# Changing a minibinder against the ribonuclease P protein

The target is the protein component of bacterial ribonuclease P.

Target sequence: MSQRNTFPKKLRLHNTRAIREVFEHGVYQSLGPIGVKYKMAEAKSSRFSISVKKKVGNAPCRNQIKRFIREAVRQERMYLNHAFDICFFVTNPPKYKLESAKVRHQVRRLFNDLNLEPIK

Starting binder sequence: NSEEEELERMRDMQEARMDMFMEILEEIMEDIDDEENKEEKEEDLEDIMEFLNEHHGDFSDNQYRMMMEEAKKLLEKLKQ

Folding the sequences together gives this model.
């Protein structure tokens, strides 16, 4: 209820079956401290979800990480060539302080990799 | 040692999925009175209940019961 660090509704992966498909049949990739699972979507546009585990930090810290990822996705998603369902998660404290520019760079690299991956 | 790391990773993944499903529950609660997307909300609640049943052993009895009861409560409201 008090969480305001969610994606805008049109970008939000809020379909439980799609999330289940991503976790059970999707591909895992690590972006440093940020883990990612993703799967090609049948929808017309990419959808995103974020989880930051409590052991990563206090609520302000976790909310800041969510904001960095959300903003990075918002800025970089136009470069995806296909629709993906993408789940971001941070489960361990980062070894280095995360900053907005670095998170954006990591998301850009992920999306570039997604554009090159075989889609089977 | 690597078995312990794999078990921790698996629990982390289930916790992440639960967190995302909790967010969906919260969204449904926020607009429960909005008739738009009623069928989608019902399907999501049923999927969450199925997830909880399939992964009952990954969560404490209290976590399972609280989530299941909340999902059932919301589903009843939608069917009214």
């Amino acid at each position: 209820m008090s969480q305001r660090n969610t994606f805008p509704k049109k970008l939000r992966l809020h379909n439980t079956r799609a999330i289940r498909e991503v976790f059970e049949h999707g591909v895992y990739q690590s972006l440093g401290p940020i883990g990612v699972k993703y799967k090609m979507a049948e929808a017309k546009s990419s959808r995103f979800s974020i989880s930051v585990k409590k052991k990563v930090g206090n609520a302000p810290c976790r909310n800041q990480i969510k904001r960095f990822i959300r903003e990075a996705v918002r800025q970089e998603r136009m470069y995806l060539n296909h629709a993906f369902d993408i789940c971001f998660f941070v489960t361990n404290p980062p070894k280095y302080k995360l900053e907005s520019a670095k998170v954006r760079h990591q998301v850009r690299r992920l999306f570039n990799d997604l554009n090159l991956e075989p889609i089977k | 040692n690597s078995e312990e790391e794999e078990l921790e990773r698996m629990r982390d993944m289930q916790e992440a999925r639960m967190d995302m499903f909790m967010e969906i529950l919260e969204e449904i609660m926020e607009d429960i009175d909005d008739e738009e997307n009623k069928e989608e909300k019902e399907e999501d609640l049923e999927d969450i209940m199925e997830f909880l049943n399939e992964h009952h052993g990954d969560f404490s009895d209290n976590q399972y019961r609280m989530m299941m009861e909340e999902a059932k409560k919301l589903l009843e409201k939608l069917k009214q």

Every structure and binding outcome here is a prediction from a modeled interface, with nothing measured.

1. Suppose D47A is introduced into the binder's second helix. What happens to predicted binding? Probably very little. The aspartate hydrogen-bonds to the target's T16 and forms a salt bridge with the target's R17, while alanine only grazes T16. Those polar contacts appear dispensable, and the starting design remains the incumbent, the best so far.

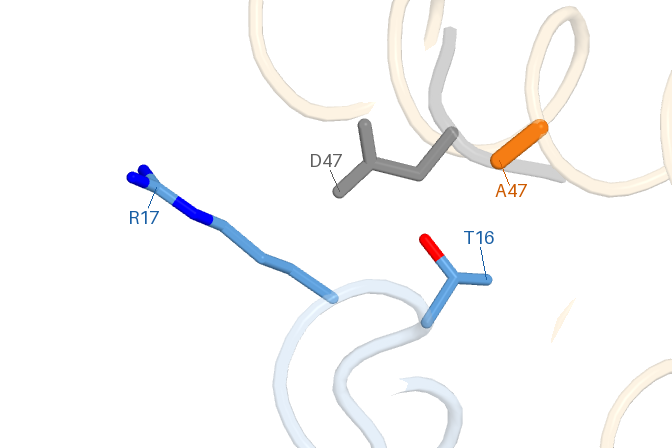
D47A beside the target's T16 and R17, with the old side chain in gray, the new one in orange and target residues in blue. These views use one predicted model apiece and draw its polar contacts as dashes; some don't hold up in repeat predictions, and the text doesn't count them.

2. Would F21R, in the first helix, bind less well than the incumbent? Yes, it is predicted to be far weaker. The phenylalanine rests against the target's T16 and I19. With arginine, the model finds no reliable binding arrangement, so there are no new contacts to read. A charge plausibly sits badly on this greasy patch.

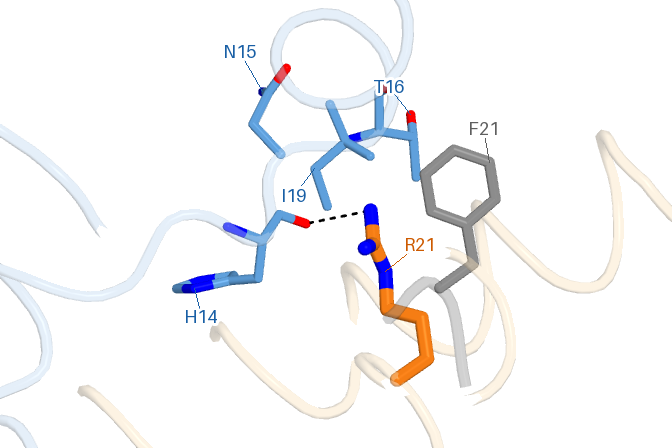
F21R with the target's H14, N15, T16 and I19.

3. Would you expect I48M, in the second helix, to loosen the binder's hold? No, the modeled hold tightens, and this becomes the incumbent. Isoleucine packs against the target's T16, whereas methionine only brushes it. The binder's D44 gains a backbone hydrogen bond to T16 as its D47 loses a hydrogen bond there. The flexible methionine may let the helix settle differently, but the contacts do not clearly explain the gain.

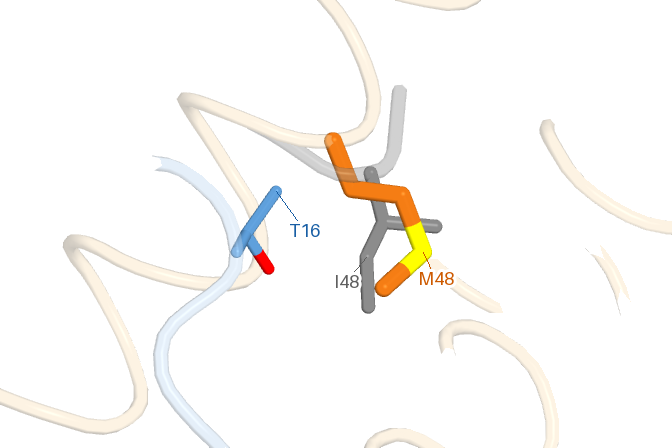
I48M next to the target's T16.

4. Is F21Q likely to harm binding? Yes, it is predicted to be harmful, so it is dropped. Glutamine hardly reaches the target's T16 and gives up the ring's contact with I19. The binder's M20 also loses I19, and its D44 loses the backbone bond to T16. Even without a charge, a polar side chain seems a poor substitute for the ring.

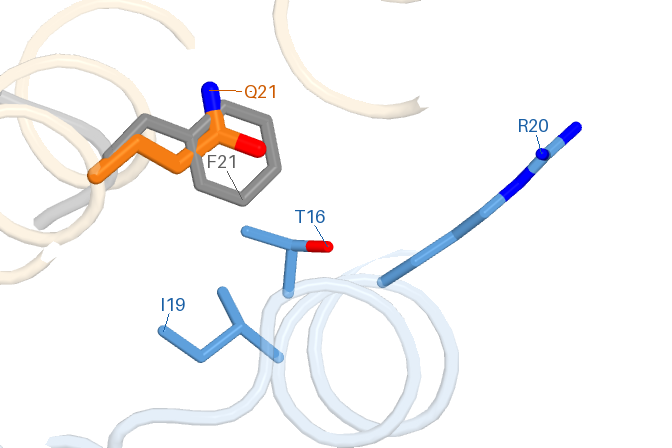
F21Q with the target's T16, I19 and R20.

5. Does E27Q, farther along the first helix, bind more tightly or more loosely than the incumbent? Neither, according to the prediction. Glutamate forms a salt bridge with the target's R12 and a hydrogen bond with H14, while glutamine simply hydrogen-bonds to R12. A neutral polar partner seems to be enough, and the incumbent stays.

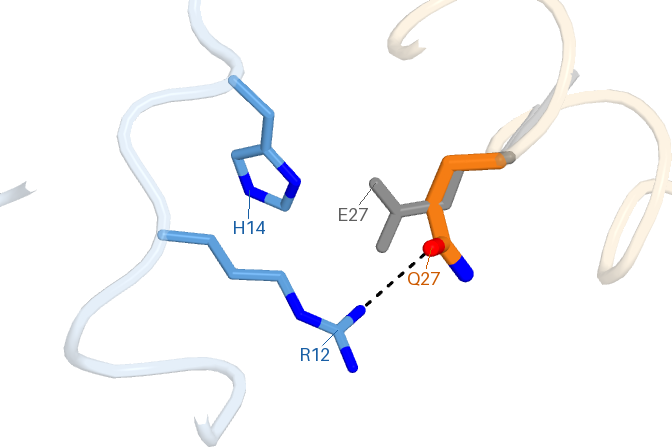
E27Q near the target's R12 and H14.

6. Suppose the first helix takes I24Q. How does binding respond? It is predicted to weaken sharply. Isoleucine packs against the target's H14 and T16. Glutamine still touches T16 and adds hydrogen bonds to it and to the H14 backbone, but no longer packs against H14. The new bonds probably cannot repay the cost of taking a polar group out of water and losing a nonpolar fit.

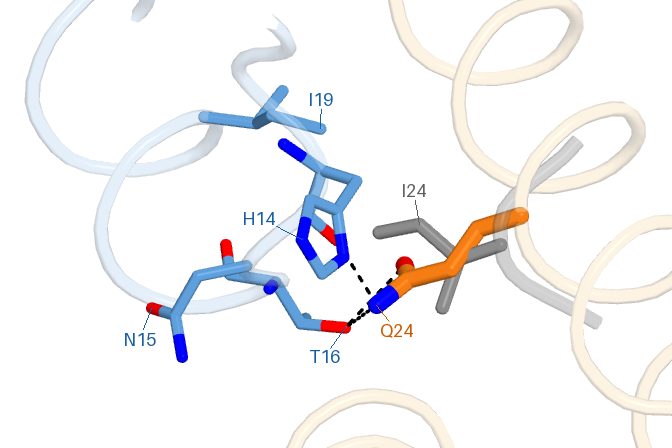
I24Q among the target's H14, N15, T16 and I19.

7. Would a variant with both M20Y and F21N bind less well than the incumbent? Yes, far less well in the prediction. The binder's M20 nestles among the target's I19, F23, S49, I50, S51 and C87, with its neighbor F21 against T16 and I19. The variant yields no trustworthy model of the complex. Tyrosine may be too bulky and asparagine too polar, but this trial cannot divide the blame.

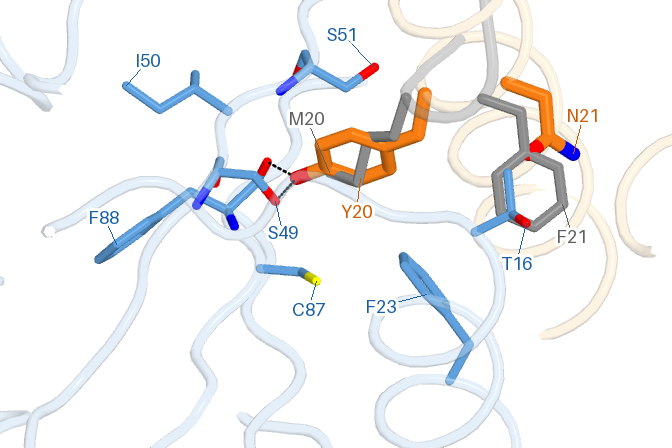
M20Y and F21N with the target's T16, F23, S49, I50, S51, C87 and F88.

8. Would you expect E54D, in the second helix, to loosen the hold? No, the predicted hold is about the same, and the incumbent stands. Glutamate forms a salt bridge with the target's R20, while the shorter aspartate makes no lasting contact. The bridge seems worth little, as is common for charge pairs exposed to water.

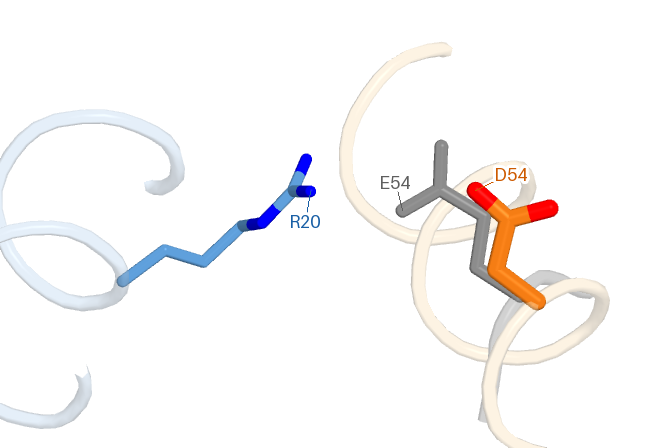
E54D and the target's R20.

9. Is R17I, in the binder's first helix, likely to be harmful? Yes, predicted binding weakens. Arginine lies against the target's F23 and forms a salt bridge with E24. Isoleucine keeps the F23 contact but cannot pair with a charge, and the binder's M20 loses touch with the target's I50. Nonpolar contact alone appears insufficient at this position.

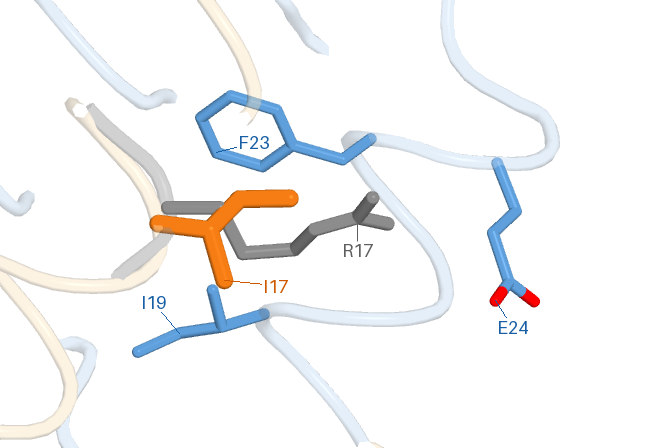
R17I with the target's I19, F23 and E24.

10. Do R17E and E54L together make binding tighter or looser? Neither, as modeled, so they are not kept. The binder's new E17 still lies against the target's F23, but its salt bridge is with R20 instead of E24. Meanwhile L54 gives up its predecessor's bridge to R20 and only skims the target's R17. Position 17 may accept either charge given a partner, though removing E54 could be what makes that possible.

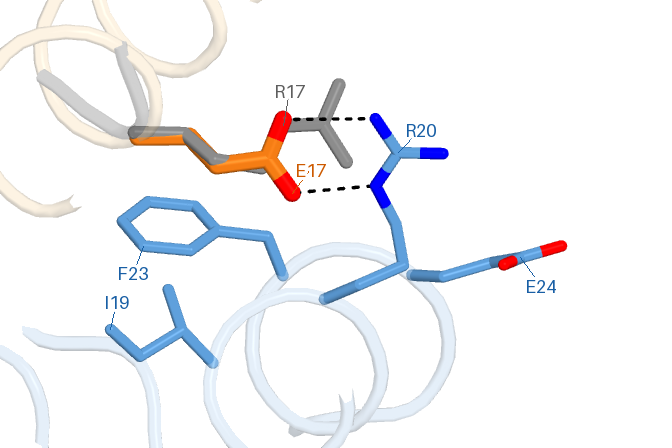
R17E with the target's I19, R20, F23 and E24.

11. Suppose I24T and E27L go in together. What happens to binding? It probably weakens. Threonine hydrogen-bonds to the target's H14 backbone but loses isoleucine's packing against H14 and T16. Leucine lies against R12 and H14 in place of glutamate's polar bonds. The loss echoes trial 6, where position 24 also turns polar, but neither change is tested alone.

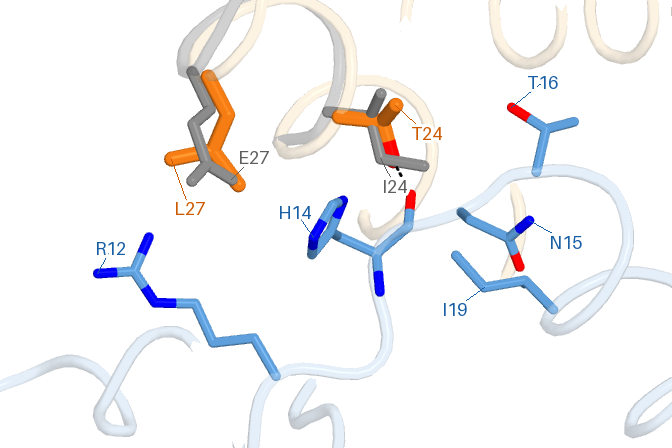
I24T and E27L with the target's R12, H14, N15, T16 and I19.

12. Would D44Q, in the second helix, bind less well than the incumbent? No, it is predicted to bind about as well. Glutamine preserves aspartate's hydrogen bonding with the target's T16, reaches the H14 backbone and rests against N15. However, the binder's M20 loses the target's I19 and its I24 loses T16. The gains and losses may cancel, and D44 stays.

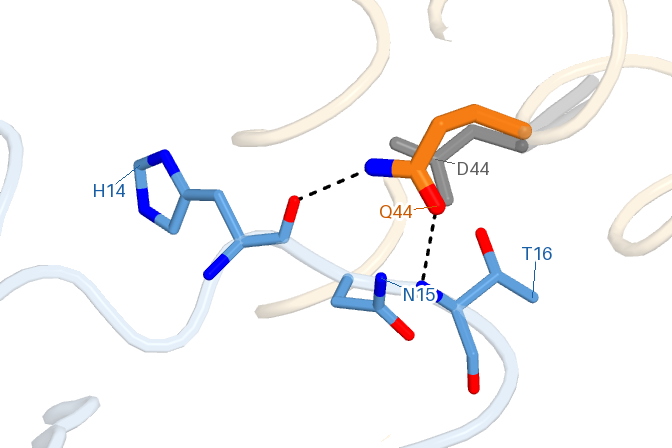
D44Q beside the target's H14, N15 and T16.

13. Would you expect M13E in the first helix, together with D47A, to loosen the hold? No, the predicted hold tightens, and both changes join I48M in the incumbent. Glutamate keeps methionine's contacts with the target's F23, K37 and F89 and adds a salt bridge to K37. A47 packs against the target's T16 and R17, and the binder's E50 now pairs with that arginine. Since D47A is neutral in trial 1, the K37 bridge is a tempting explanation, but that trial lacks I48M and M13E is never tried alone.

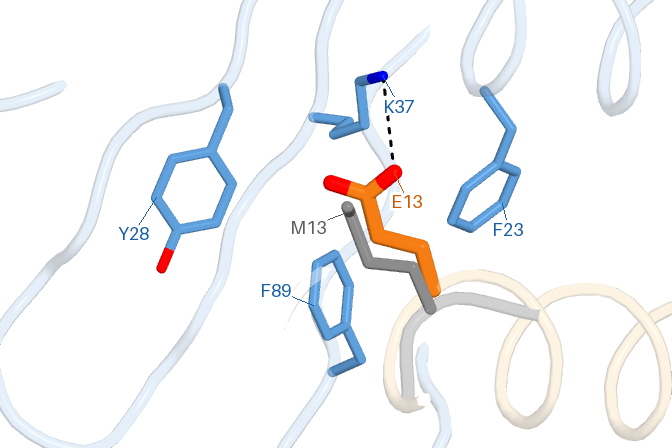
M13E with the target's F23, Y28, K37 and F89.

14. Are E15D and E23D, both in the first helix, likely to do harm? No, the pair is predicted to be neutral and is left out. D15 retains glutamate's packing and salt bridge with the target's K53. The binder's E23 only grazes the target's R4, T6, I50 and K66, and D23 grazes just I50. Shortening these acids apparently sacrifices little.

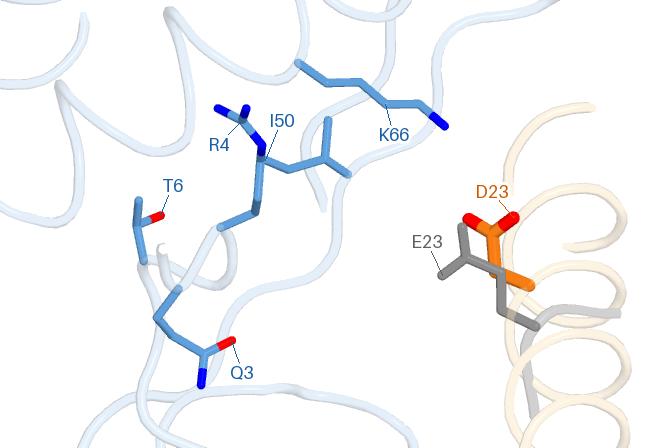
E23D with the target's Q3, R4, T6, I50 and K66.

15. Does A47V bind more tightly or more loosely than the incumbent? Neither, in the model, so alanine stays. Valine touches the target's T16 and R17 just as alanine does. The binder's E50 loses its bridge to the target's R17, while its E23 gains one to K66. There seems to be room for a larger side chain here, but no reward for it.

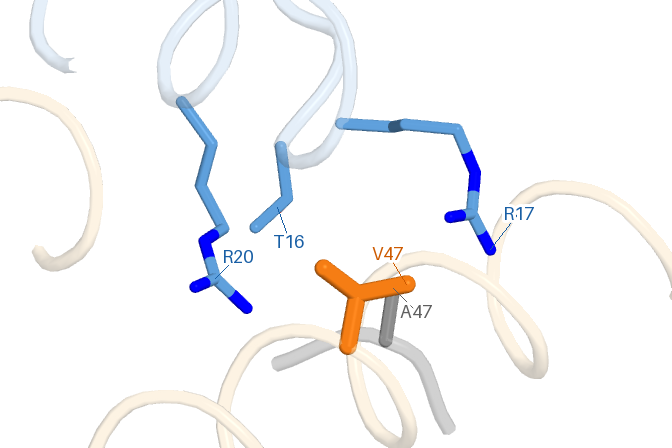
A47V near the target's T16, R17 and R20.

16. Suppose F21N is introduced on its own. What becomes of binding? It is expected to weaken. Asparagine hydrogen-bonds to the target's T16 but gives up the ring's packing against T16 and I19, and the binder's D44 loses a hydrogen bond to T16. As with arginine and glutamine, the likely problem is lost nonpolar contact. The drop is milder than in trial 7, hinting that M20Y adds damage there, although the incumbent has since changed.

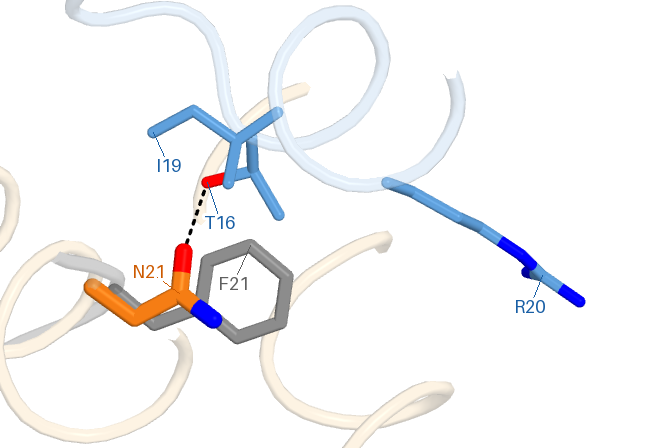
F21N with the target's T16, I19 and R20.

17. Would E40Q, in the second helix, bind less well than the incumbent? No, predicted binding is about equal, and the change is not kept. Glutamate has no persistent contact with the target, and glutamine only brushes its N15. This position seems too peripheral for the charge to matter much.

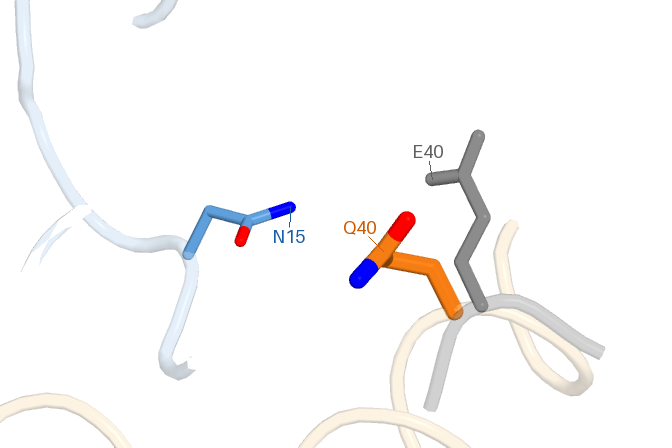
E40Q and the target's N15.

18. Would you expect R9P and D19Y, both in the first helix, to loosen the hold? Yes, the modeled hold is much looser. The binder's R9 lies against the target's Y28, close to the like-charged K37, while proline makes no stable contact. Tyrosine abandons D19's hydrogen bond and packing with the target's S51 and leans on K53 instead. Proline may disturb the helix and tyrosine may be too large, but their effects cannot be separated.

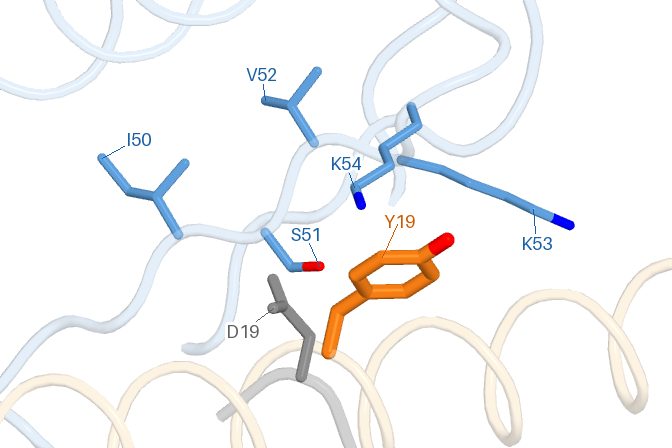
D19Y with the target's I50, S51, V52, K53 and K54.

19. Is R17P in the binder likely to be harmful? Yes, it is predicted to be severely harmful. Like isoleucine, proline touches the target's F23 but loses the bridge to E24. The binder's E13 also loses the target's F23, and its D19 no longer packs against S51. Proline lacks the backbone hydrogen that holds a helix together, so distortion probably adds to the cost of the lost charge.

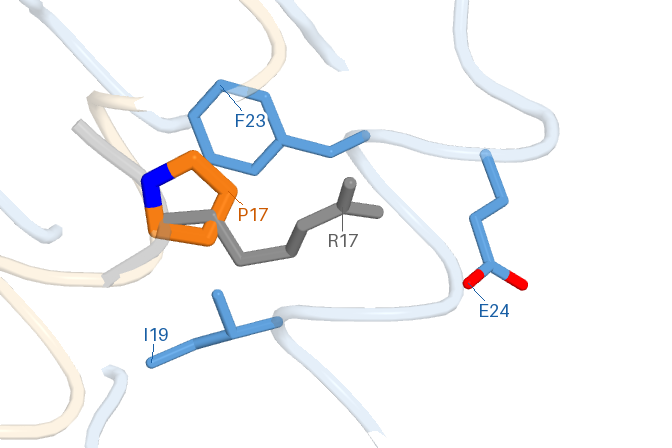
R17P with the target's I19, F23 and E24.

The best design overall comes from trial 13. It carries M13E, D47A and I48M and is predicted to bind better than the start, with a confidently modeled interface.

Final binder sequence: NSEEEELERMRDEQEARMDMFMEILEEIMEDIDDEENKEEKEEDLEAMMEFLNEHHGDFSDNQYRMMMEEAKKLLEKLKQ

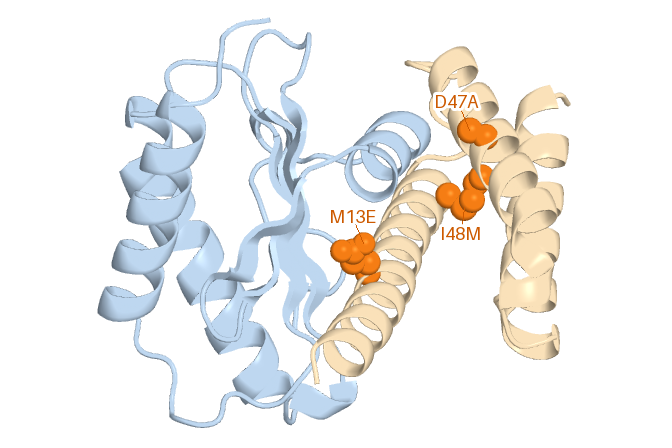
The final complex, with the target in pale blue, the binder in pale orange and the side chains that differ from the start as orange spheres.

So what does this target want? The predictions favor a nonpolar center on the binder's first helix: F21 against the target's T16 and I19, I24 against H14 and T16, and M20 reaching between the target's helix and strands. The evidence is firmest for positions 21 and 24, where polar replacements fare worse even when they make new hydrogen bonds.

Around that center, the predictions favor long, charged side chains that can both pack and pair. The binder's E13 lies on the target's F23 and F89 while bridging to K37, and its R17 lies on F23 while bridging to E24. The binder's D19, bonded to the target's S51, also looks worth keeping, though it is never changed alone.

On the second helix, the models favor methionine over isoleucine at 48, and accept a hydrogen-bonding side chain at 44 and a small one at 47, all near the target's T16. Binder positions 15, 23, 27, 40 and 54 tolerate conservative changes without predicted gain. The things to avoid are polar or charged residues in the nonpolar center, an uncharged residue at 17, proline in the first helix and, more tentatively, bulky rings at 19 and 20.